# Mutating a minibinder against a Bacteroidales ABM domain-containing protein

Target sequence: MIRLNVFVRVNETNREKAIEAAKELTACSLKEEGCIAYDTFESSTRRDVFMICETWQNAEVLAAHEKTAHFAQYVGIIQELAEMKLEKFEF

Starting binder sequence: RSRKEKLKRYARANLSPEIRGKLYAAFYPAMNNGTLDEMSYEEIAAELREHGLAEYVEEFIEVIAQ

Backbone model:
């Protein structure tokens, strides 16, 4: 299985739009085959930080996820508005 | 200037939101794990072609080469 932790740092001006995109991305991703877990979490101590936590069955389904229209749409919004840092783990 | 900043500046100024999203999707791991600056021009061109962005290859290489 593959675990992704995506840390997002976003200023106050862009925060609402970035989180809305992450919510939409979460809703779409949960419907995908091979999506084991997907959710978005706001930091309780740092207002300019949230994270997206994902678990995928294997690299093949993760690659398919990254080619979906909703990935391009919503990740594109977040990438434009914020800084992302990706951590990837296999288990 | 990192390639990530050059990519975002170019995309913001020249691409529709739809194409911009595809560009960010094509380089998503590399943009967000620090490896984009290490990619060869051949690797960058391959990613663009694989994601349906073949028409942007020459222009994008020129942008990041500056």
């Amino acid at each position: 299985m593959i675990r992704l932790n995506v840390f997002v740092r976003v200023n106050e001006t862009n925060r609402e739009k970035a989180i809305e995109a992450a919510k939409e991305l979460t809703a779409c991703s949960l419907k995908e085959e091979g999506c084991i877990a997907y959710d978005t979490f706001e930091s309780s101590t740092r207002r300019d930080v949230f994270m997206i936590c994902e678990t995928w069955q294997n690299a093949e389904v993760l690659a398919a996820h990254e080619k979906t229209a909703h990935f391009a749409q919503y990740v594109g919004i977040i990438q434009e508005l914020a800084e992302m840092k990706l951590e990837k783990f296999e288990f | 200037r990192s390639r990530k900043e050059k990519l975002k500046r170019y995309a913001r100024a020249n691409l529709s939101p739809e194409i911009r999203g595809k560009l960010y999707a094509a380089f998503y791991p590399a943009m967000n794990n620090g490896t984009l600056d290490e990619m060869s021009y051949e690797e960058i061109a391959a990613e663009l072609r694989e994601h349906g962005l073949a028409e942007y290859v020459e222009e994008f290489i020129e942008v990041i080469a500056q």

Every structure and binding outcome described here is a computational prediction, and none has been measured in an assay.

## 1. Asn32 and His51

The starting binder is our template, the design on which variants are built until one improves on it. The first variant has alanine in place of Asn32 and phenylalanine in place of His51. Asn32, on helix 2, hydrogen-bonds to target Gln79, rests against target Met84 and forms a backbone-to-backbone hydrogen bond with target Leu86. His51, on helix 3, grazes target Lys67.

Carrying these mutations, the binder is predicted to be impaired in binding relative to the template, which we keep. Binder Phe51 settles against target Lys67, but Ala32 only skims the target strand from Met84 to Leu86. A methyl group is probably too small to replace asparagine's packing, and it cannot hydrogen-bond.

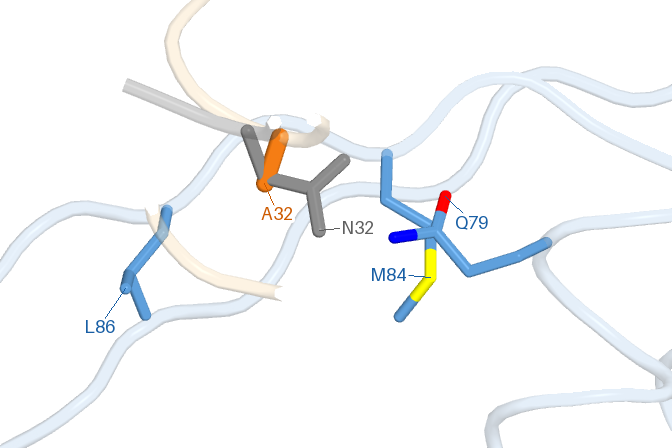
Alanine in place of binder Asn32 near target Gln79, Met84 and Leu86, with the old side chain gray, the new one orange and target residues blue. The close-ups each come from a single predicted structure, whose polar contacts are dashed; the text goes by what most predictions agree on, which may be fewer bonds.

## 2. Gly21 and Ala65

The binder takes alanine in place of Gly21 and glutamate in place of Ala65. Gly21, on helix 2, lightly brushes target Ala72 and Gly76, while Ala65, on helix 4, makes no lasting target contact.

The predicted binding outlook is likely neutral, so the template stays. Binder Ala21 just reaches target Ala72, and binder Glu65 finds no partner. Neither mutation seems to add or remove much.

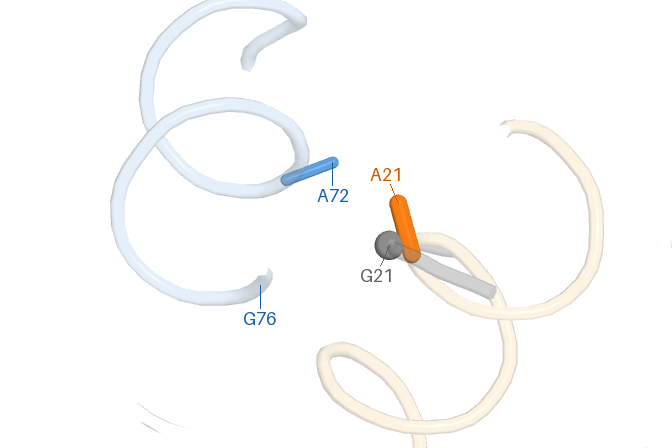
Alanine in place of binder Gly21, beside target Ala72 and Gly76.

## 3. Lys8, Arg20 and Tyr24

This variant has glutamate in place of Lys8, valine in place of Arg20 and isoleucine in place of Tyr24. Lys8, on helix 1, hydrogen-bonds to the backbone of target Gln79 and forms a salt bridge with target Glu83. On helix 2, Arg20 grazes target Glu80, while Tyr24 lies across target Gly76, Gln79 and Glu80, hydrogen-bonding to the last.

Basically, these mutations push predicted binding sharply downward, and we discard them. No reliable bound structure emerges, so we can only infer causes. Isoleucine lacks tyrosine's flat ring and hydroxyl, and the other mutations strip positive charge from a surface facing target glutamates.

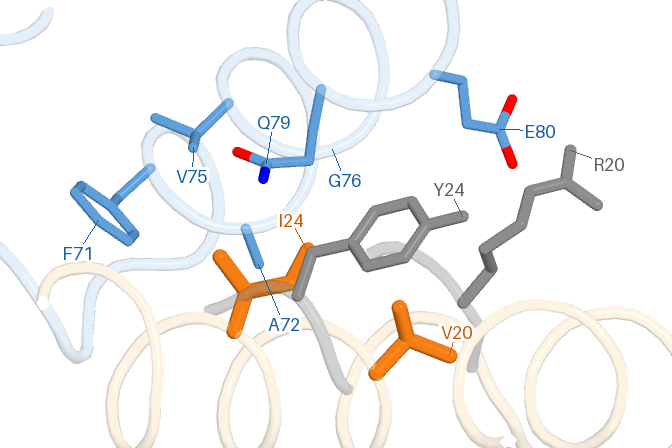
Isoleucine in place of binder Tyr24 and valine in place of binder Arg20, with target residues including Gly76, Gln79 and Glu80.

## 4. Lys8, Asn32 and Glu62

Now the binder has isoleucine in place of Lys8, valine in place of Asn32 and lysine in place of Glu62. Lys8 and Asn32 both hydrogen-bond to target Gln79, whereas Glu62, on helix 4, has no regular target partner.

The computed outcome is a loss of binding to the target, and the template stands. Binder Ile8 leans on target Glu80, and binder Val32 on target Met84 and Leu86. Target Gln79 gains a hydrogen bond from binder Lys4 but loses its packing with binder Tyr24, and the salt bridge from binder Glu50 to target Lys67 disappears. Like alanine at position 32, valine has no polar group for target Gln79, which may explain part of the loss.

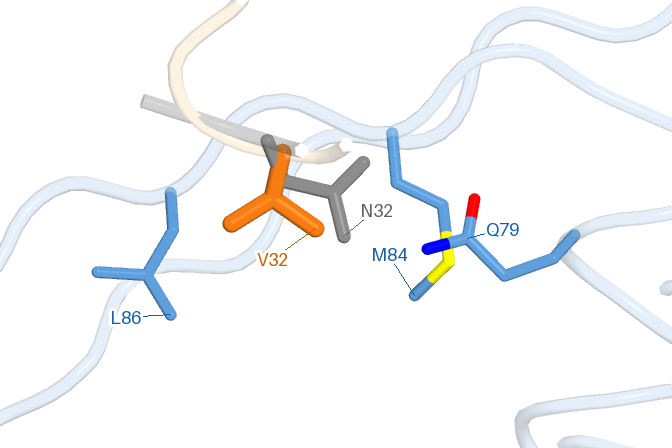
Valine in place of binder Asn32, beside target Gln79, Met84 and Leu86.

## 5. Pro17 and Glu50

Consider glutamate in place of binder Pro17 and aspartate in place of binder Glu50. Pro17, on helix 2, does not steadily touch the target. Glu50, on helix 3, forms the salt bridge with target Lys67.

The model says this pair strengthens the interface with the target, and the variant becomes the template. Binder Asp50 keeps the salt bridge, and binder Glu17 faintly touches target Ile77. A shorter acid may lose less freedom on pairing, but such similar contacts do not really explain the gain.

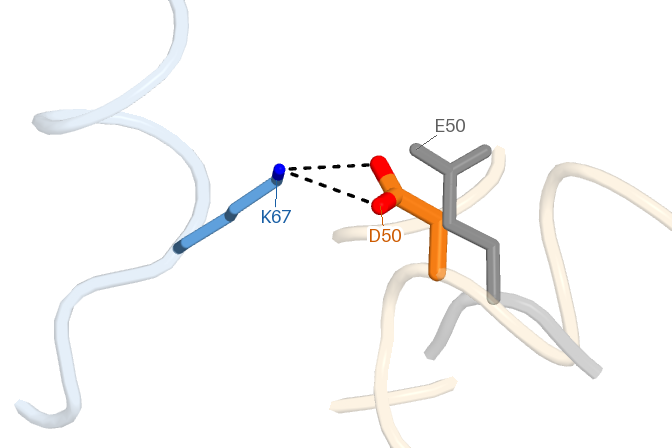
Aspartate in place of binder Glu50, opposite target Lys67.

## 6. Arg12 and Tyr24

This variant has lysine in place of Arg12 and histidine in place of Tyr24. Arg12, on helix 1, lies against target Glu80 and forms a salt bridge with it. Tyr24 covers target Gly76, Gln79 and Glu80.

The substitutions greatly reduce predicted affinity for the target and are dropped. Binder His24 retains the tyrosine's packing partners and hydrogen bond, but binder Lys12 holds no steady contact. Binder Met31 also leaves target Gln79, and binder Asn32 loses its backbone bond to target Leu86. Charge alone may not suffice at position 12, where arginine offers longer reach and a broad guanidinium group, though the smaller ring at 24 could contribute too.

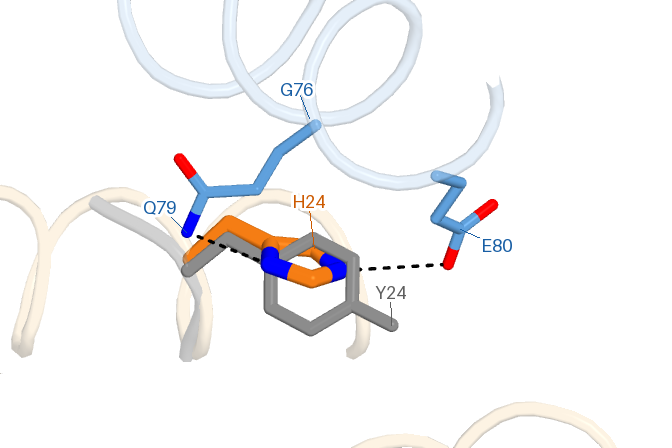
Histidine in place of binder Tyr24, with target Gly76, Gln79 and Glu80.

## 7. Arg20 and Asp50

Here the binder has serine in place of Arg20, which skims target Glu80, and glutamate in place of Asp50, which pairs with target Lys67.

Carrying both, the binder is expected to bind far less well than the template, which remains. Binder Glu50 rests on target Lys67 and keeps the salt bridge. Binder Ser20 makes no lasting contact, and binder Tyr24 stops packing against target Glu80. The arginine may support this acidic site more than its light touch suggests, although restoring glutamate may also undo some of the earlier gain.

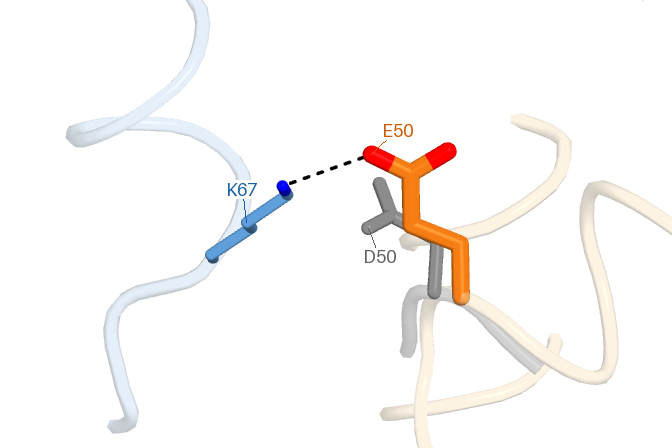
Glutamate in place of binder Asp50, opposite target Lys67.

## 8. Ala25, Pro29 and Asn32

Binder helix 2 receives methionine in place of Ala25, tyrosine in place of Pro29 and aspartate in place of Asn32. Ala25 nestles against target Phe71 and Ala72, Pro29 brushes target Glu66 and Leu86, and Asn32 spans target Gln79, Met84 and Leu86.

The predicted binding outlook is strongly negative, so none is kept. The binder cannot be placed with confidence. Methionine may crowd a space suited to alanine, and aspartate lacks the amide that lets asparagine donate a hydrogen bond.

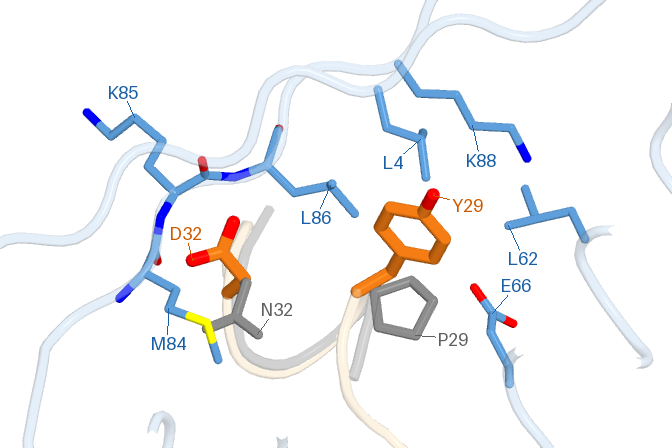
Aspartate in place of binder Asn32 and tyrosine in place of binder Pro29, laid onto the template's pose near target Glu66, Met84, Leu86 and Lys88.

## 9. Lys4 and Tyr28

The next variant has arginine in place of both Lys4 and Tyr28. Lys4, on helix 1, forms a salt bridge with target Glu83. Tyr28, on helix 2, sits among target Phe71, Val75, Met84 and Leu86.

Basically, the pair pushes modelled binding steeply downward, and the template is retained. The bound arrangement is uncertain. Since position 4 keeps its charge, the likelier culprit is a charged group replacing an aromatic ring on a hydrophobic patch.

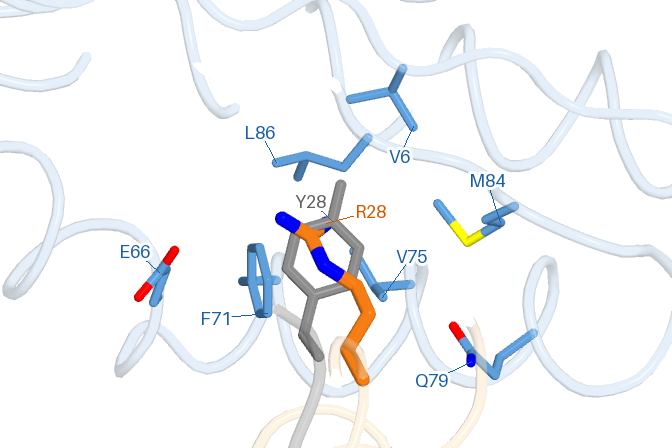
Arginine in place of binder Tyr28, among target Phe71, Val75, Met84 and Leu86.

## 10. Arg12, Tyr28 and His51

The binder now has glutamate in place of Arg12, methionine in place of Tyr28 and phenylalanine in place of His51. Arg12 pairs with target Glu80, Tyr28 covers the hydrophobic patch, and His51 grazes target Glu66 and Lys67.

The predicted outcome is a large loss of binding, and we set the variant aside. There is no trustworthy complex to inspect. Plausibly, binder Glu12 repels target Glu80, and flexible methionine, though hydrophobic, covers the patch less well than a ring.

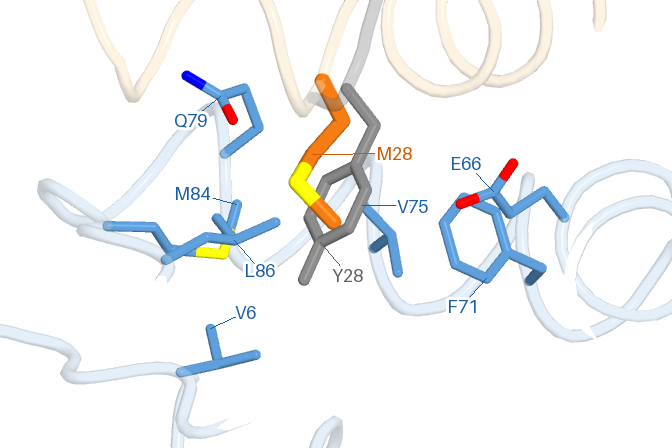
Methionine in place of binder Tyr28, among target Phe71, Val75, Met84 and Leu86.

## 11. Lys4, Tyr24 and Met31

This variant has alanine in place of Lys4, leucine in place of Tyr24 and tryptophan in place of Met31. Lys4 pairs with target Glu83, Tyr24 hydrogen-bonds to target Glu80, and Met31, on helix 2, leans on target Gln79.

The model says these mutations severely weaken the interface, so the template stays. No dependable binding position is found. Leucine, like isoleucine earlier, lacks a ring and a polar group, but the missing lysine or the bulky tryptophan could matter as well.

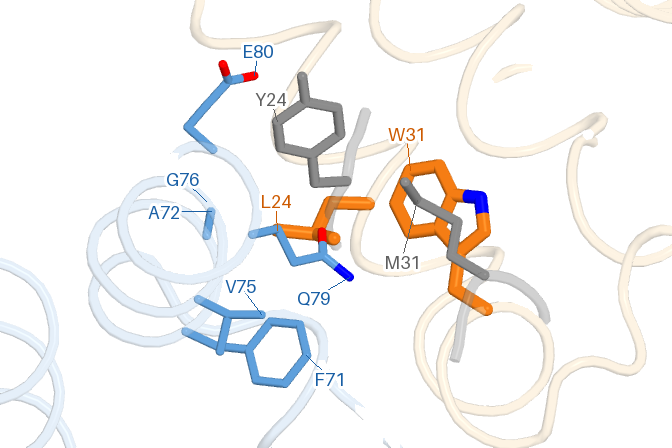
Leucine in place of binder Tyr24 and tryptophan in place of binder Met31, with target residues including Gly76, Gln79 and Glu80.

## 12. Lys8 and Ile19

Take methionine in place of binder Lys8 and valine in place of binder Ile19. In this template Lys8 hydrogen-bonds to the backbone of target Gln79, without its original salt bridge. Ile19, on helix 2, has no persistent target contact.

The substitutions enhance predicted affinity for the target, and both enter the template. Binder Met8 lies along target Gln79 and Glu80, while binder Val19 remains uninvolved. Polar side chains have nonpolar stems, and methionine may fit them better than the branched isoleucine of variant 4, which packs only against the glutamate. Accompanying mutations make that comparison tentative.

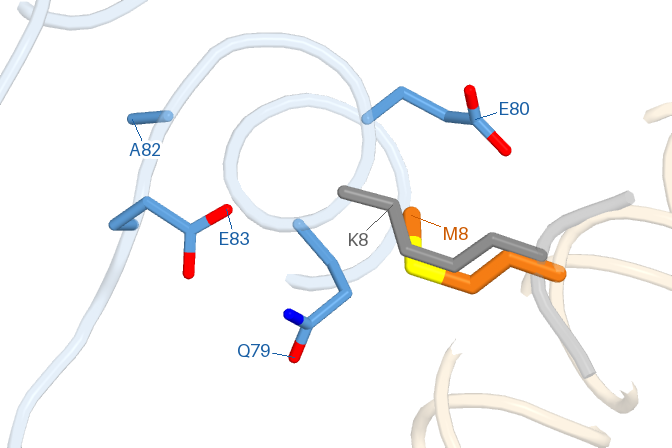
Methionine in place of binder Lys8, with target Gln79, Glu80, Ala82 and Glu83.

## 13. Arg12, Ala25 and Asn32

The binder receives glutamine in place of both Arg12 and Ala25, and aspartate in place of Asn32. On the target, the arginine engages Glu80, the alanine Phe71 and Ala72, and the asparagine Gln79, Met84 and Leu86.

Carrying these mutations, the binder is heavily impaired in computed binding relative to the template, and we drop them. Its placement is unresolved. As in variant 8, a larger residue at 25 accompanies an acid at 32. Either may hurt, as may removing the arginine's charge.

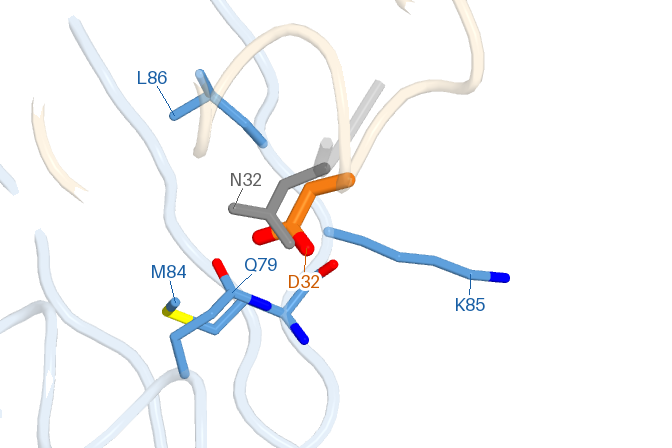
Aspartate in place of binder Asn32, laid onto the template's pose beside target Gln79, Met84, Lys85 and Leu86.

## 14. Pro29, Glu55 and Phe60

This variant has methionine in place of Pro29, aspartate in place of Glu55 and leucine in place of Phe60. Pro29 skims target Glu66 and Leu86. The other two, on helix 4, have no steady target partners.

The predicted binding outlook is positive, and the template takes all three. Binder Met29 packs against target Leu86 and Lys88, while binder Asn32 trades its backbone bond with target Leu86 for packing, so that bond appears dispensable. Methionine probably extends the nonpolar contact, and removing proline may ease the helix, though the helix 4 mutations could help indirectly.

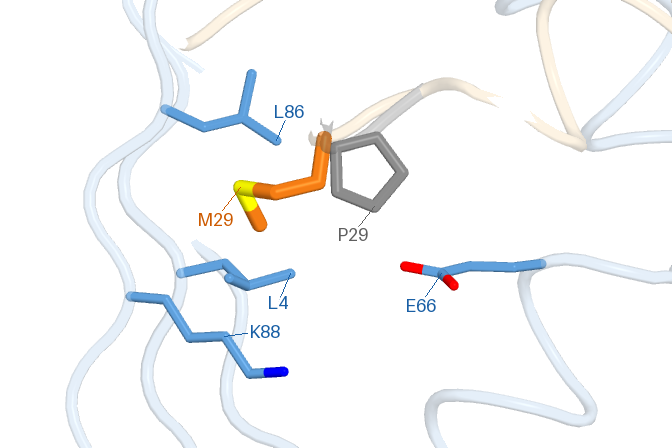
Methionine in place of binder Pro29, with target Leu4, Glu66, Leu86 and Lys88.

## 15. Ala25 and Asn32

Here the binder has isoleucine in place of Ala25, which abuts target Phe71 and Ala72, and glutamate in place of Asn32, which contacts target Gln79, Met84 and Leu86.

Basically, the mutations push expected binding far downward, and neither is kept. No convincing complex is predicted. Crowding at 25 and charge at 32 are again plausible causes, but we cannot separate them because they always occur together.

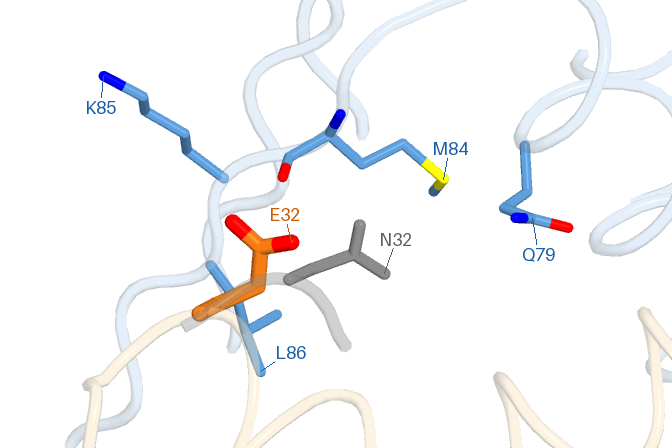
Glutamate in place of binder Asn32, beside target Gln79, Met84, Lys85 and Leu86.

## 16. Arg12 and Asn33

The binder takes glutamate in place of Arg12 and aspartate in place of Asn33. Arg12 forms its salt bridge with target Glu80, and Asn33, on helix 2, hydrogen-bonds to the backbone of target Leu86.

The modelled outcome is a loss of binding to the target, leaving the template unchanged. Binder Glu12 sits near the like charge of target Glu80, and binder Asp33 holds no steady contact. Repulsion and the missing hydrogen bond probably both contribute.

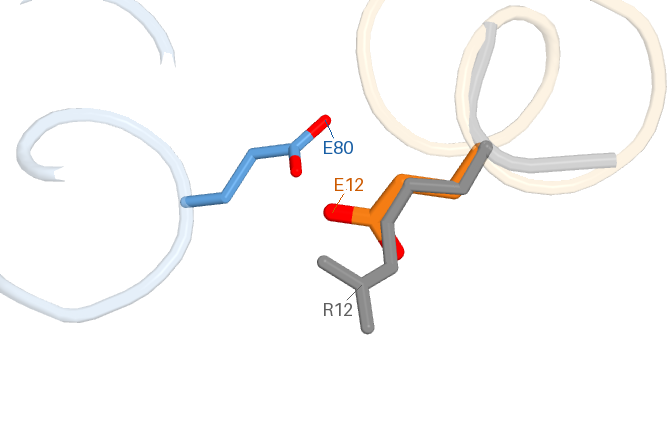
Glutamate in place of binder Arg12, next to target Glu80.

## What this target wants from a binder

The best design is variant 14, which inherits the mutations of variants 5 and 12 and is predicted to bind far better than the starting binder, with a confidently modelled interface.

Final binder sequence: RSRKEKLMRYARANLSEEVRGKLYAAFYMAMNNGTLDEMSYEEIAAELRDHGLADYVEELIEVIAQ

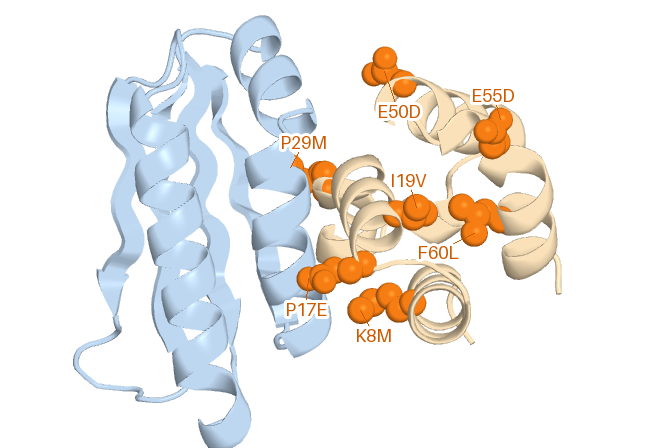
The final complex, with the target pale blue, the binder pale orange and side chains that differ from the start shown as orange spheres.

No mutation is tested alone, so each positional preference is an inference. The predictions favor an interface centred on binder helix 2. There, aromatic Tyr28 covers target Phe71, Val75, Met84 and Leu86, Tyr24 lays a hydrogen-bonding ring over target Gly76, Gln79 and Glu80, and small Ala25 fits against target Phe71 and Ala72. The neutral amides of binder Asn32 and Asn33 bond to target Gln79 and the target Leu86 backbone, respectively.

Around this centre, they favor complementary charges: binder Arg12 and Arg20 for target Glu80, binder Lys4 for target Glu83, and binder Asp50 for target Lys67. Flexible methionines at binder positions 8 and 29 add packing. They disfavor variants that replace either interface tyrosine, enlarge binder Ala25, give up the amides at 32 or 33, or remove the arginines facing target Glu80.